Side-chain substitutions in a minibinder for a four helix bundle protein

The target is a four helix bundle protein from Bacteroidota.

Target sequence: MHNYQELKIWQEGRKLVKEIYLISAGFPKEEMYGLTSQIRRAAVSVPSNIAEETGRASDVEFQRFLDFALGSLFELETQTILANDLEYLKTEDFERVSLMIKSLIKMIVKFKSIL

Starting binder sequence: WEEFFARIALRIAAMTPGGDLGIVARDLIEIFNLDPNNERDAKKIEYGLQAASGKISEDEAVELLRRL

In silico complex, binder last:
Amino acid sequence: MHNYQELKIWQEGRKLVKEIYLISAGFPKEEMYGLTSQIRRAAVSVPSNIAEETGRASDVEFQRFLDFALGSLFELETQTILANDLEYLKTEDFERVSLMIKSLIKMIVKFKSIL
Amino acid sequence: WEEFFARIALRIAAMTPGGDLGIVARDLIEIFNLDPNNERDAKKIEYGLQAASGKISEDEAVELLRRL
Repeated sequence: MHNYQELKIWQEGRKLVKEIYLISAGFPKEEMYGLTSQIRRAAVSVPSNIAEETGRASDVEFQRFLDFALGSLFELETQTILANDLEYLKTEDFERVSLMIKSLIKMIVKFKSIL
Repeated sequence: WEEFFARIALRIAAMTPGGDLGIVARDLIEIFNLDPNNERDAKKIEYGLQAASGKISEDEAVELLRRL
């Protein structure tokens, strides 16, 4: 059984990855190895870092990977803003993804405080 | 995993003023995405709360969780 899959923060990270792939599919083709690639990498890193240390006995190690996930979320938020500045995103898509990022940041910070 | 669940329940209780079991339940549901209407998840919540209140030991809670 994959215990990390029971965590809400991992499940929301999975949803965020899907949203990032959907909205970045509309980016210009010249961004395929630029912003598109970078934003998708940042998004995938979020649930990947959450999964990395779940189930280990050391909460300190888990907190470190949650910090890596937070770093990826800040990078993703920045890249989303940059995509919006370049007019690659509809306003509603930018607002929806921004809220998803902020919500997940808050959830991870709270979860860290309990560890 | 069961040890982790039980440990989180105890930590929430220790951080909660007055050991309010309603707050412990709410946080467990949120963290582990539990459905109180699902029989298995309701048992997880029950055993977590029993550990958090001291009704059973952490080890007893882990044993009960493993049976689910």

All structures and binding effects here are computed and would need confirming by experiment.

1. What do p.Arg26Asn, p.Glu30Asp and p.Ile31Ala do to the starting binder, our first parent? Binder Arg26 sits near the like-charged target Lys110, Glu30 grazes target Lys8 and Met107, and Ile31 rests on target Phe111 while hydrogen-bonding to target Lys8, backbone to backbone. Prediction: The mutant is expected to be a weaker binder, so the parent stays. Asn26 has no lasting contact, Asp30 forms a salt bridge with target Lys8, and Ala31 keeps both contacts. Alanine's smaller nonpolar surface may outweigh the improved charge pairing.

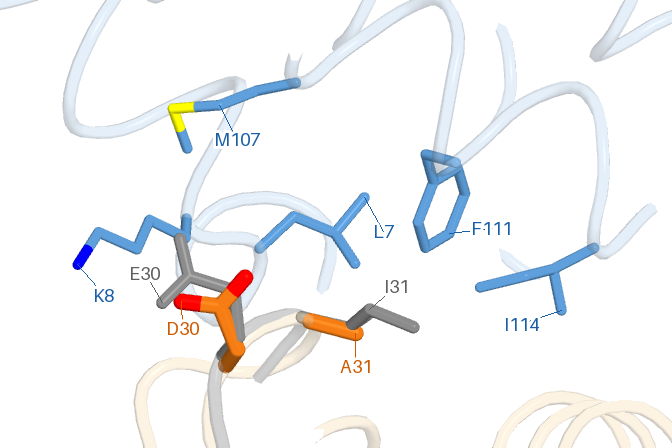
Binder p.Ile31Ala and p.Glu30Asp, with old side chains gray, new ones orange, and target residues including Lys8 and Phe111 blue. Only one of the repeated predictions is pictured each time, with dashes for its possible hydrogen bonds; the text counts only contacts that most of the models share.

2. What follows from p.Met15Glu with p.Phe32Leu? Met15, on the binder's first helix, touches target Ile114, and Phe32, on its second, touches target Leu7. Prediction: The calculation strongly disfavors the pair, which is dropped. No reliable complex emerges. A charge beside nonpolar Ile114 and the loss of an aromatic ring are both plausible causes.

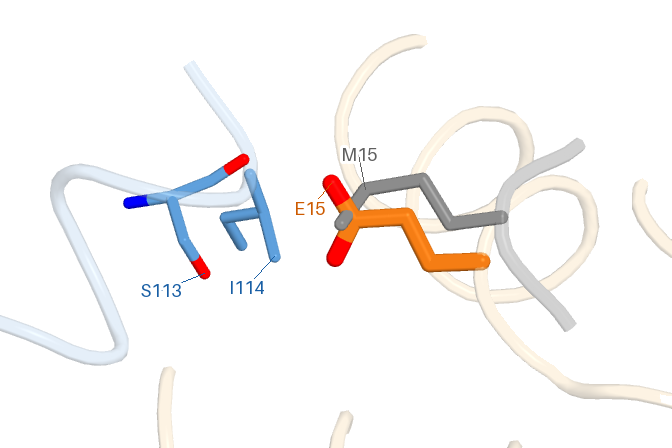
Binder p.Met15Glu beside target Ser113 and Ile114.

3. How does the binder respond to p.Ile8Thr, p.Arg11Asn and p.Phe32Tyr? Its Ile8 and Arg11 lie against target Ile114, Arg11 also pairs with target Asp59, and Phe32 meets target Leu7. Prediction: The predicted effect is strongly negative, and the parent stands. The mutant cannot be placed with confidence, perhaps because two nonpolar contacts acquire hydroxyl groups, which are costly to bury.

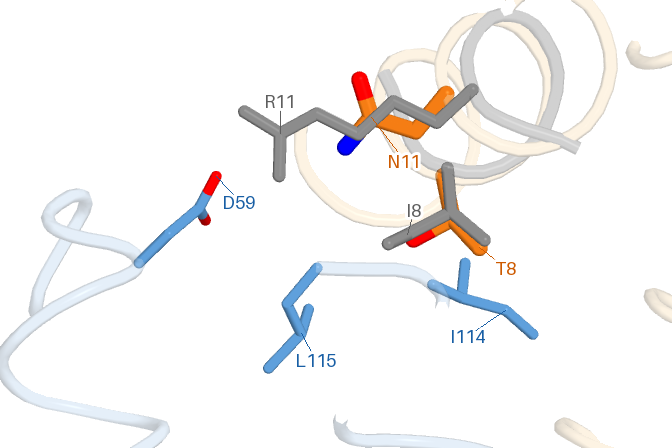
Binder p.Arg11Asn and p.Ile8Thr with target Asp59, Ile114 and Leu115.

4. What about p.Phe4Tyr, p.Asn33Ser and p.Lys44Glu? In the binder, first-helix Phe4 nestles against target Phe62, Phe111 and Leu115, loop residue Asn33 touches target Lys8 and Gln11, and third-helix Lys44 pairs with target Glu6. Prediction: This set is predicted to diminish binding and is discarded. Tyr4 retains only target Phe62. Ser33 hydrogen-bonds to target Glu6 and Gln11, while Glu44 reaches target His2 but lies near Glu6, which loses its hydrogen bond to binder Trp1. Reduced packing and charge repulsion probably both contribute.

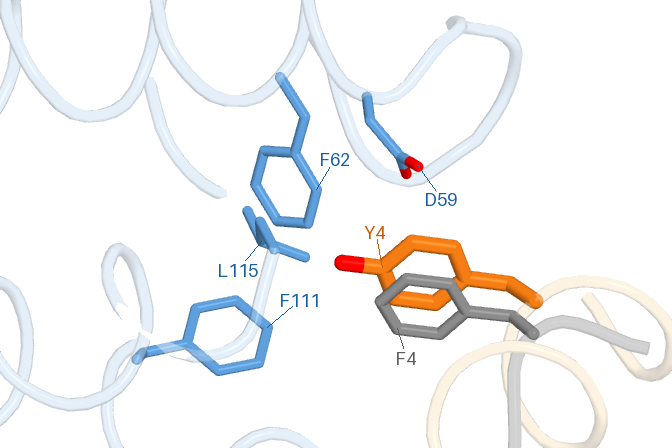
Binder p.Phe4Tyr with target Phe62, Phe111 and Leu115.

5. What comes of p.Trp1Glu, p.Arg11Met and p.Met15Asp? Binder Trp1 covers target Asn3 and Leu7 and hydrogen-bonds to target Glu6. Binder Arg11 and Met15 both touch target Ile114, with Arg11 also bridging to target Asp59. Prediction: Far inferior by the score, this mutant is set aside. Its position on the target is uncertain, but acids seem poor replacements for two large packing side chains.

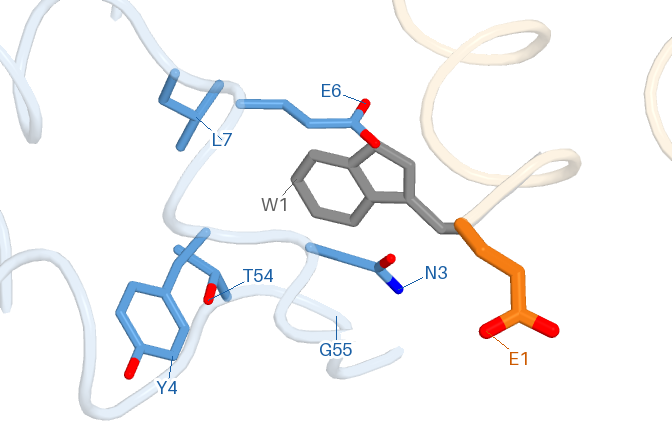
Binder p.Trp1Glu, overlaid on the parent's pose, near target Asn3, Glu6 and Leu7.

6. How do p.Glu30Arg and p.Phe32His fare? Binder Glu30 only brushes target Lys8 and Met107, while Phe32 leans on target Leu7. Prediction: A much weaker binder is expected, so neither is kept. No dependable binding arrangement appears. Arginine might repel target Lys8, and histidine may be too polar a partner for leucine.

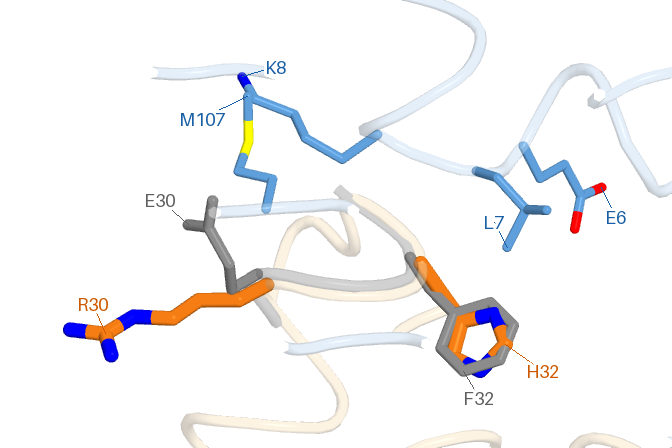
Binder p.Phe32His and p.Glu30Arg with target Leu7, Lys8 and Met107.

7. What happens with p.Trp1Asn, p.Arg11Met and p.Ile31Asp? Binder Trp1 contacts target Asn3, Glu6 and Leu7, Arg11 contacts target Asp59 and Ile114, and Ile31 contacts target Lys8 and Phe111. Prediction: The trio is heavily disfavored by the calculation and goes no further. The complex is left undefined. Removing the indole ring and putting a carboxylate beside target Phe111 could each undermine packing.

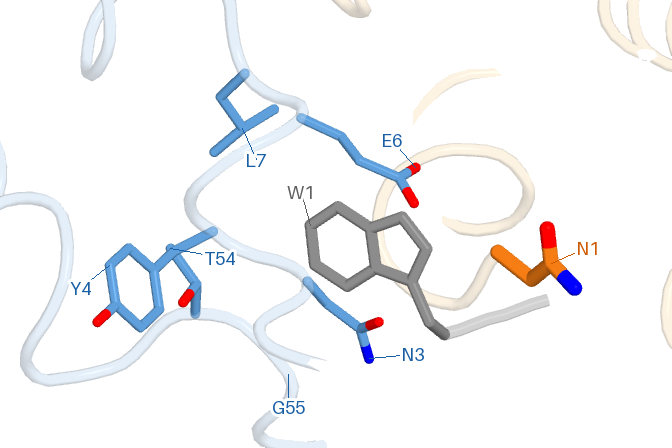
Binder p.Trp1Asn, overlaid on the parent's pose, near target Asn3, Glu6 and Leu7.

8. What is the effect of p.Phe4Trp, p.Arg11Lys and p.Ile31Ala? Binder Phe4 sits against target Phe62, Phe111 and Leu115, Arg11 against target Asp59 and Ile114, and Ile31 against target Lys8 and Phe111. Prediction: They are predicted to diminish binding sharply, leaving the parent in place. Yet those contacts all survive. Trp4 adds target Leu7 and Asp59, Lys11 hydrogen-bonds to the backbone of target Leu115, and binder Glu30 gains a salt bridge with target Lys110. The contacts do not explain this result.

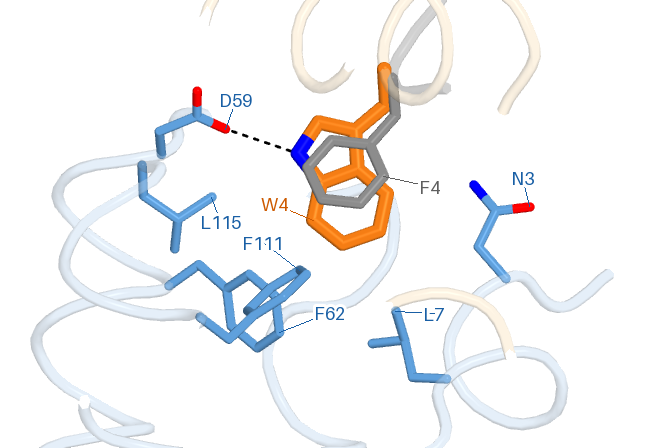
Binder p.Phe4Trp among target Leu7, Asp59, Phe62, Phe111 and Leu115.

9. What if the binder takes p.Phe4Leu and p.Phe32Met? Its Phe4 ring meets target Phe62, Phe111 and Leu115, and its Phe32 ring meets target Leu7. Prediction: The mutant is far inferior by the score and is dropped. It finds no convincing placement. Both replacements are nonpolar, which suggests that ring shape or size matters at one or both sites.

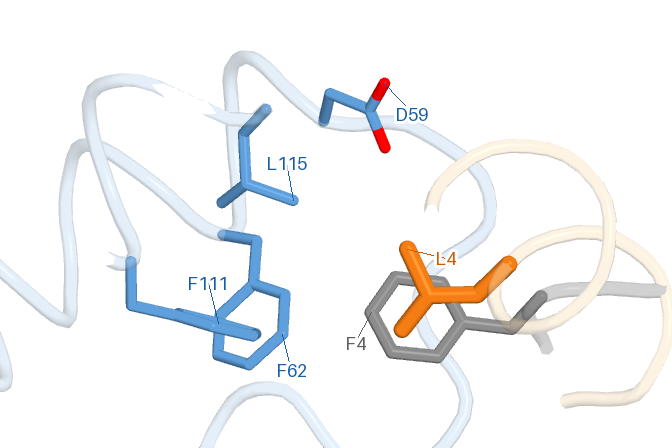
Binder p.Phe4Leu with target Phe62, Phe111 and Leu115.

10. Where do p.Trp1Thr, p.Phe4Tyr and p.Arg26Asp lead? Binder Trp1 touches target Asn3, Glu6 and Leu7, Phe4 touches the cluster around target Phe111, and Arg26 lies near target Lys110. Prediction: The predicted effect is negative, and the parent remains. Thr1 hydrogen-bonds to target Asn3 and Glu6, Tyr4 leaves the cluster for target Asn3, and Asp26 finds no steady partner. Binder Ile8 loses target Ile114 and binder Lys44 loses its salt bridge, so the interface may have shifted.

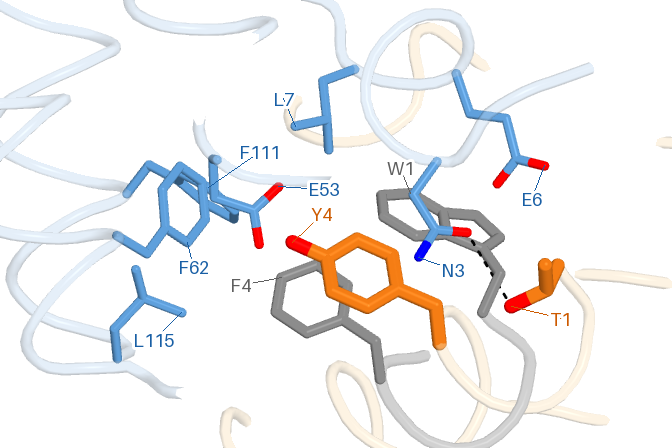
Binder p.Trp1Thr and p.Phe4Tyr with target Asn3, Glu6, Phe62 and Phe111.

11. How about p.Phe4Tyr, p.Met15Trp and p.Phe32Gln? The original binder residues touch the target's Phe111 cluster, Ile114 and Leu7, respectively. Prediction: This is expected to be a far weaker binder and is not retained. No trustworthy complex forms in the model. Added polarity at both phenylalanine sites may be responsible, though tryptophan's bulk could contribute.

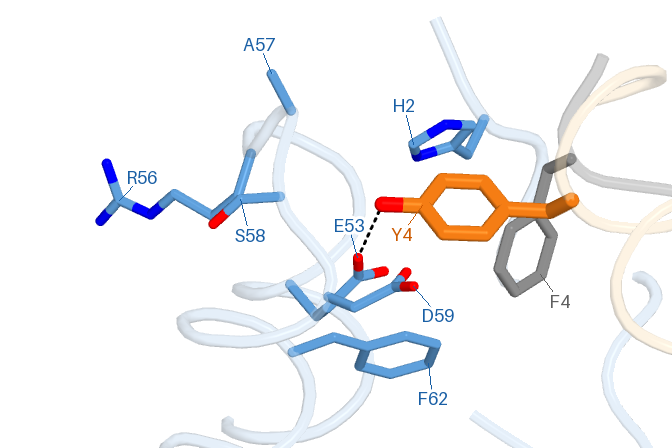
Binder p.Phe4Tyr with target residues including Glu53, Asp59 and Phe62.

12. What do p.Glu30Arg and p.Ile31Lys bring to the second helix? Binder Glu30 skims target Lys8 and Met107, while Ile31 engages the target's Phe111 ring and Lys8 backbone. Prediction: The calculation strongly disfavors them, and the parent is unchanged. The binding geometry is unresolved. Two new positive charges near target Lys8, one replacing a nonpolar contact, are a likely mismatch.

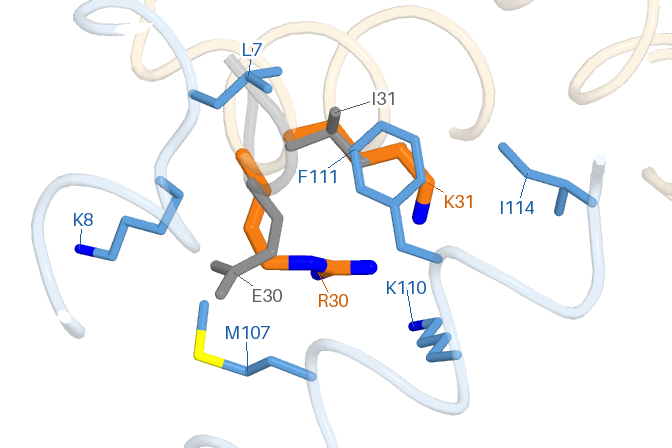
Binder p.Ile31Lys and p.Glu30Arg with target Lys8, Lys110 and Phe111.

13. What results from p.Arg7Asp, p.Ile12Tyr and p.Phe32Trp? On the binder's first helix, Arg7 forms a salt bridge with target Asp59 and Ile12 touches target Ile114. Binder Phe32 lies on target Leu7. Prediction: The predicted effect is large and negative, so all three are discarded. No clear binding mode emerges. Asp7 could repel target Asp59, and the larger rings may crowd the interface.

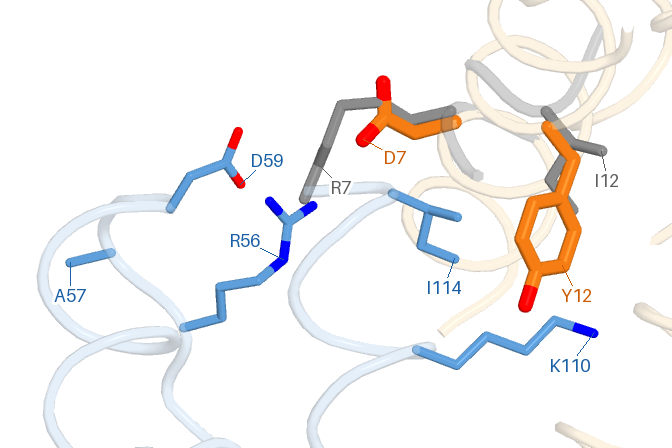
Binder p.Ile12Tyr and p.Arg7Asp with target Asp59, Lys110 and Ile114.

14. How do p.Arg11Asn, p.Met15Gln and p.Asn38Lys compare with the parent? Binder Arg11 pairs with target Asp59 and, like Met15, touches target Ile114, while Asn38, in a binder loop, has no regular target contact. Prediction: The set is predicted to boost binding, and this mutant becomes the parent. Asn11 gives up the salt bridge but still touches target Ile114 and hydrogen-bonds to its backbone. Gln15 bonds to the backbone of target Ser113, and Lys38 has no steady partner. The neutral amides may satisfy exposed backbone groups where the target helix ends, although no substitution is tested alone.

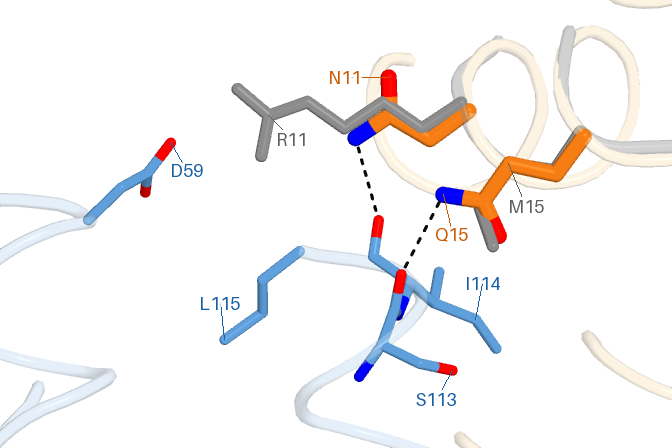
Binder p.Arg11Asn and p.Met15Gln with target Asp59, Ser113 and Ile114.

15. What do p.Lys44Arg and p.Glu58Lys do to this parent? Binder Lys44 forms a salt bridge with target Glu6, while Glu58, on the binder's fourth helix, makes no consistent target contact. Prediction: The pair is favored by the calculation, and both pass into the new parent. Arg44 keeps the bridge, Lys58 stays unengaged, and binder Phe32 now also touches target Glu6. Arginine's broader charged group may suit that glutamate, but an indirect effect of Lys58 is also possible.

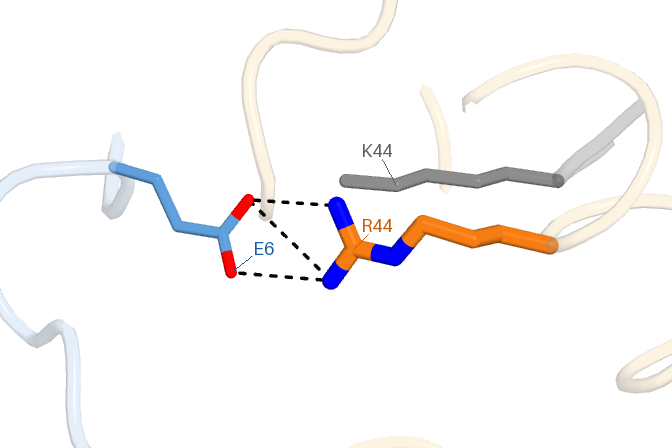
Binder p.Lys44Arg beside target Glu6.

16. What changes with p.Asp27Gly, p.Phe32Leu and p.Leu34Lys? On the binder's second helix, Asp27 pairs with target Lys110 and Phe32 covers target Glu6 and Leu7. Leu34, in the following loop, grazes target Glu6. Prediction: A much weaker binder is expected, so the parent holds. The mutant has no reliable placement. Glycine cannot form the salt bridge and may loosen the helix, while leucine may pack less well than the ring.

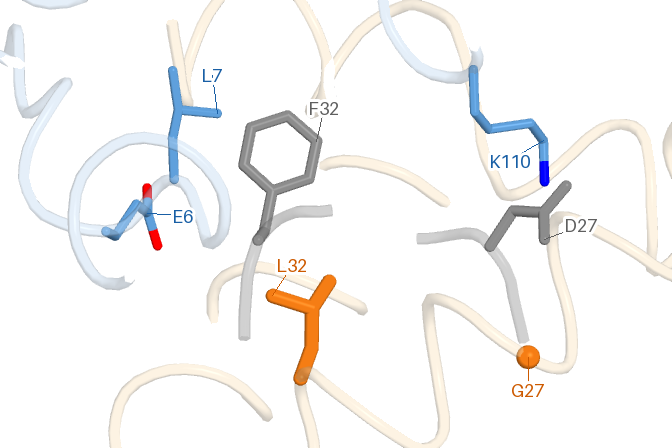
Binder p.Phe32Leu and p.Asp27Gly, overlaid on the parent's pose, with target Glu6, Leu7 and Lys110.

17. How does the parent take p.Arg7Ile, p.Asp27Ser and p.Phe32Tyr? Binder Arg7 and Asp27 bridge to target Asp59 and Lys110, respectively, and Phe32 rests on target Glu6 and Leu7. Prediction: The mutant is far inferior by the score and is not adopted. Tyr32 keeps the ring's contacts and binder Ile31 gains target Ile114, but Ile7 and Ser27 disengage, and binder Trp1 loses its hydrogen bond to target Glu6. The missing salt bridges are a likely cause.

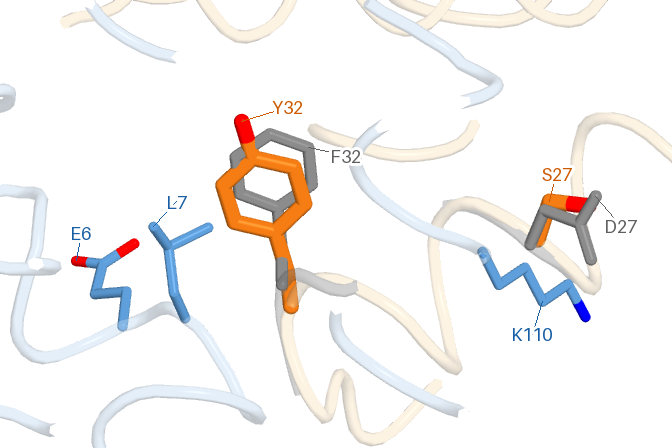
Binder p.Phe32Tyr and p.Asp27Ser with target Glu6, Leu7 and Lys110.

The best design overall is mutant 15, carrying p.Arg11Asn, p.Met15Gln, p.Asn38Lys, p.Lys44Arg and p.Glu58Lys. Its interface is modelled with confidence, and it is expected to be a much stronger binder than the starting design.

Final binder sequence: WEEFFARIALNIAAQTPGGDLGIVARDLIEIFNLDPNKERDAKRIEYGLQAASGKISKDEAVELLRRL

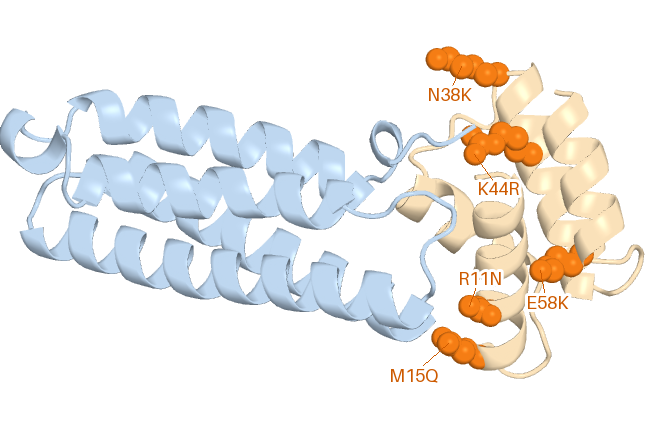
The final complex, with the target pale blue, the binder pale orange and side chains that differ from the start as orange spheres.

For this target, the predictions favor a nonpolar core: binder Trp1 across the target's N-terminal residues, Phe4 against target Phe62, Phe111 and Leu115, Ile8 and Ile12 on target Ile114, Ile31 on target Phe111, and Phe32 on target Glu6 and Leu7. Around it, they favor complementary charges, with binder Arg7 facing target Asp59, Asp27 facing target Lys110 and Arg44 facing target Glu6. They also favor neutral amides at binder positions 11 and 15, which reach the backbone of target Ile114 and Ser113.

The predictions disfavor mutants that shrink core side chains, make them polar, or remove or reverse the charges at binder positions 7, 27 and 44. Every mutant replacing binder Phe4 or Phe32 is disfavored, even with another aromatic ring. Because the substitutions always come in groups, these preferences are inferences, but they point toward preserving the core and its flanking charges while adjusting the polar edge.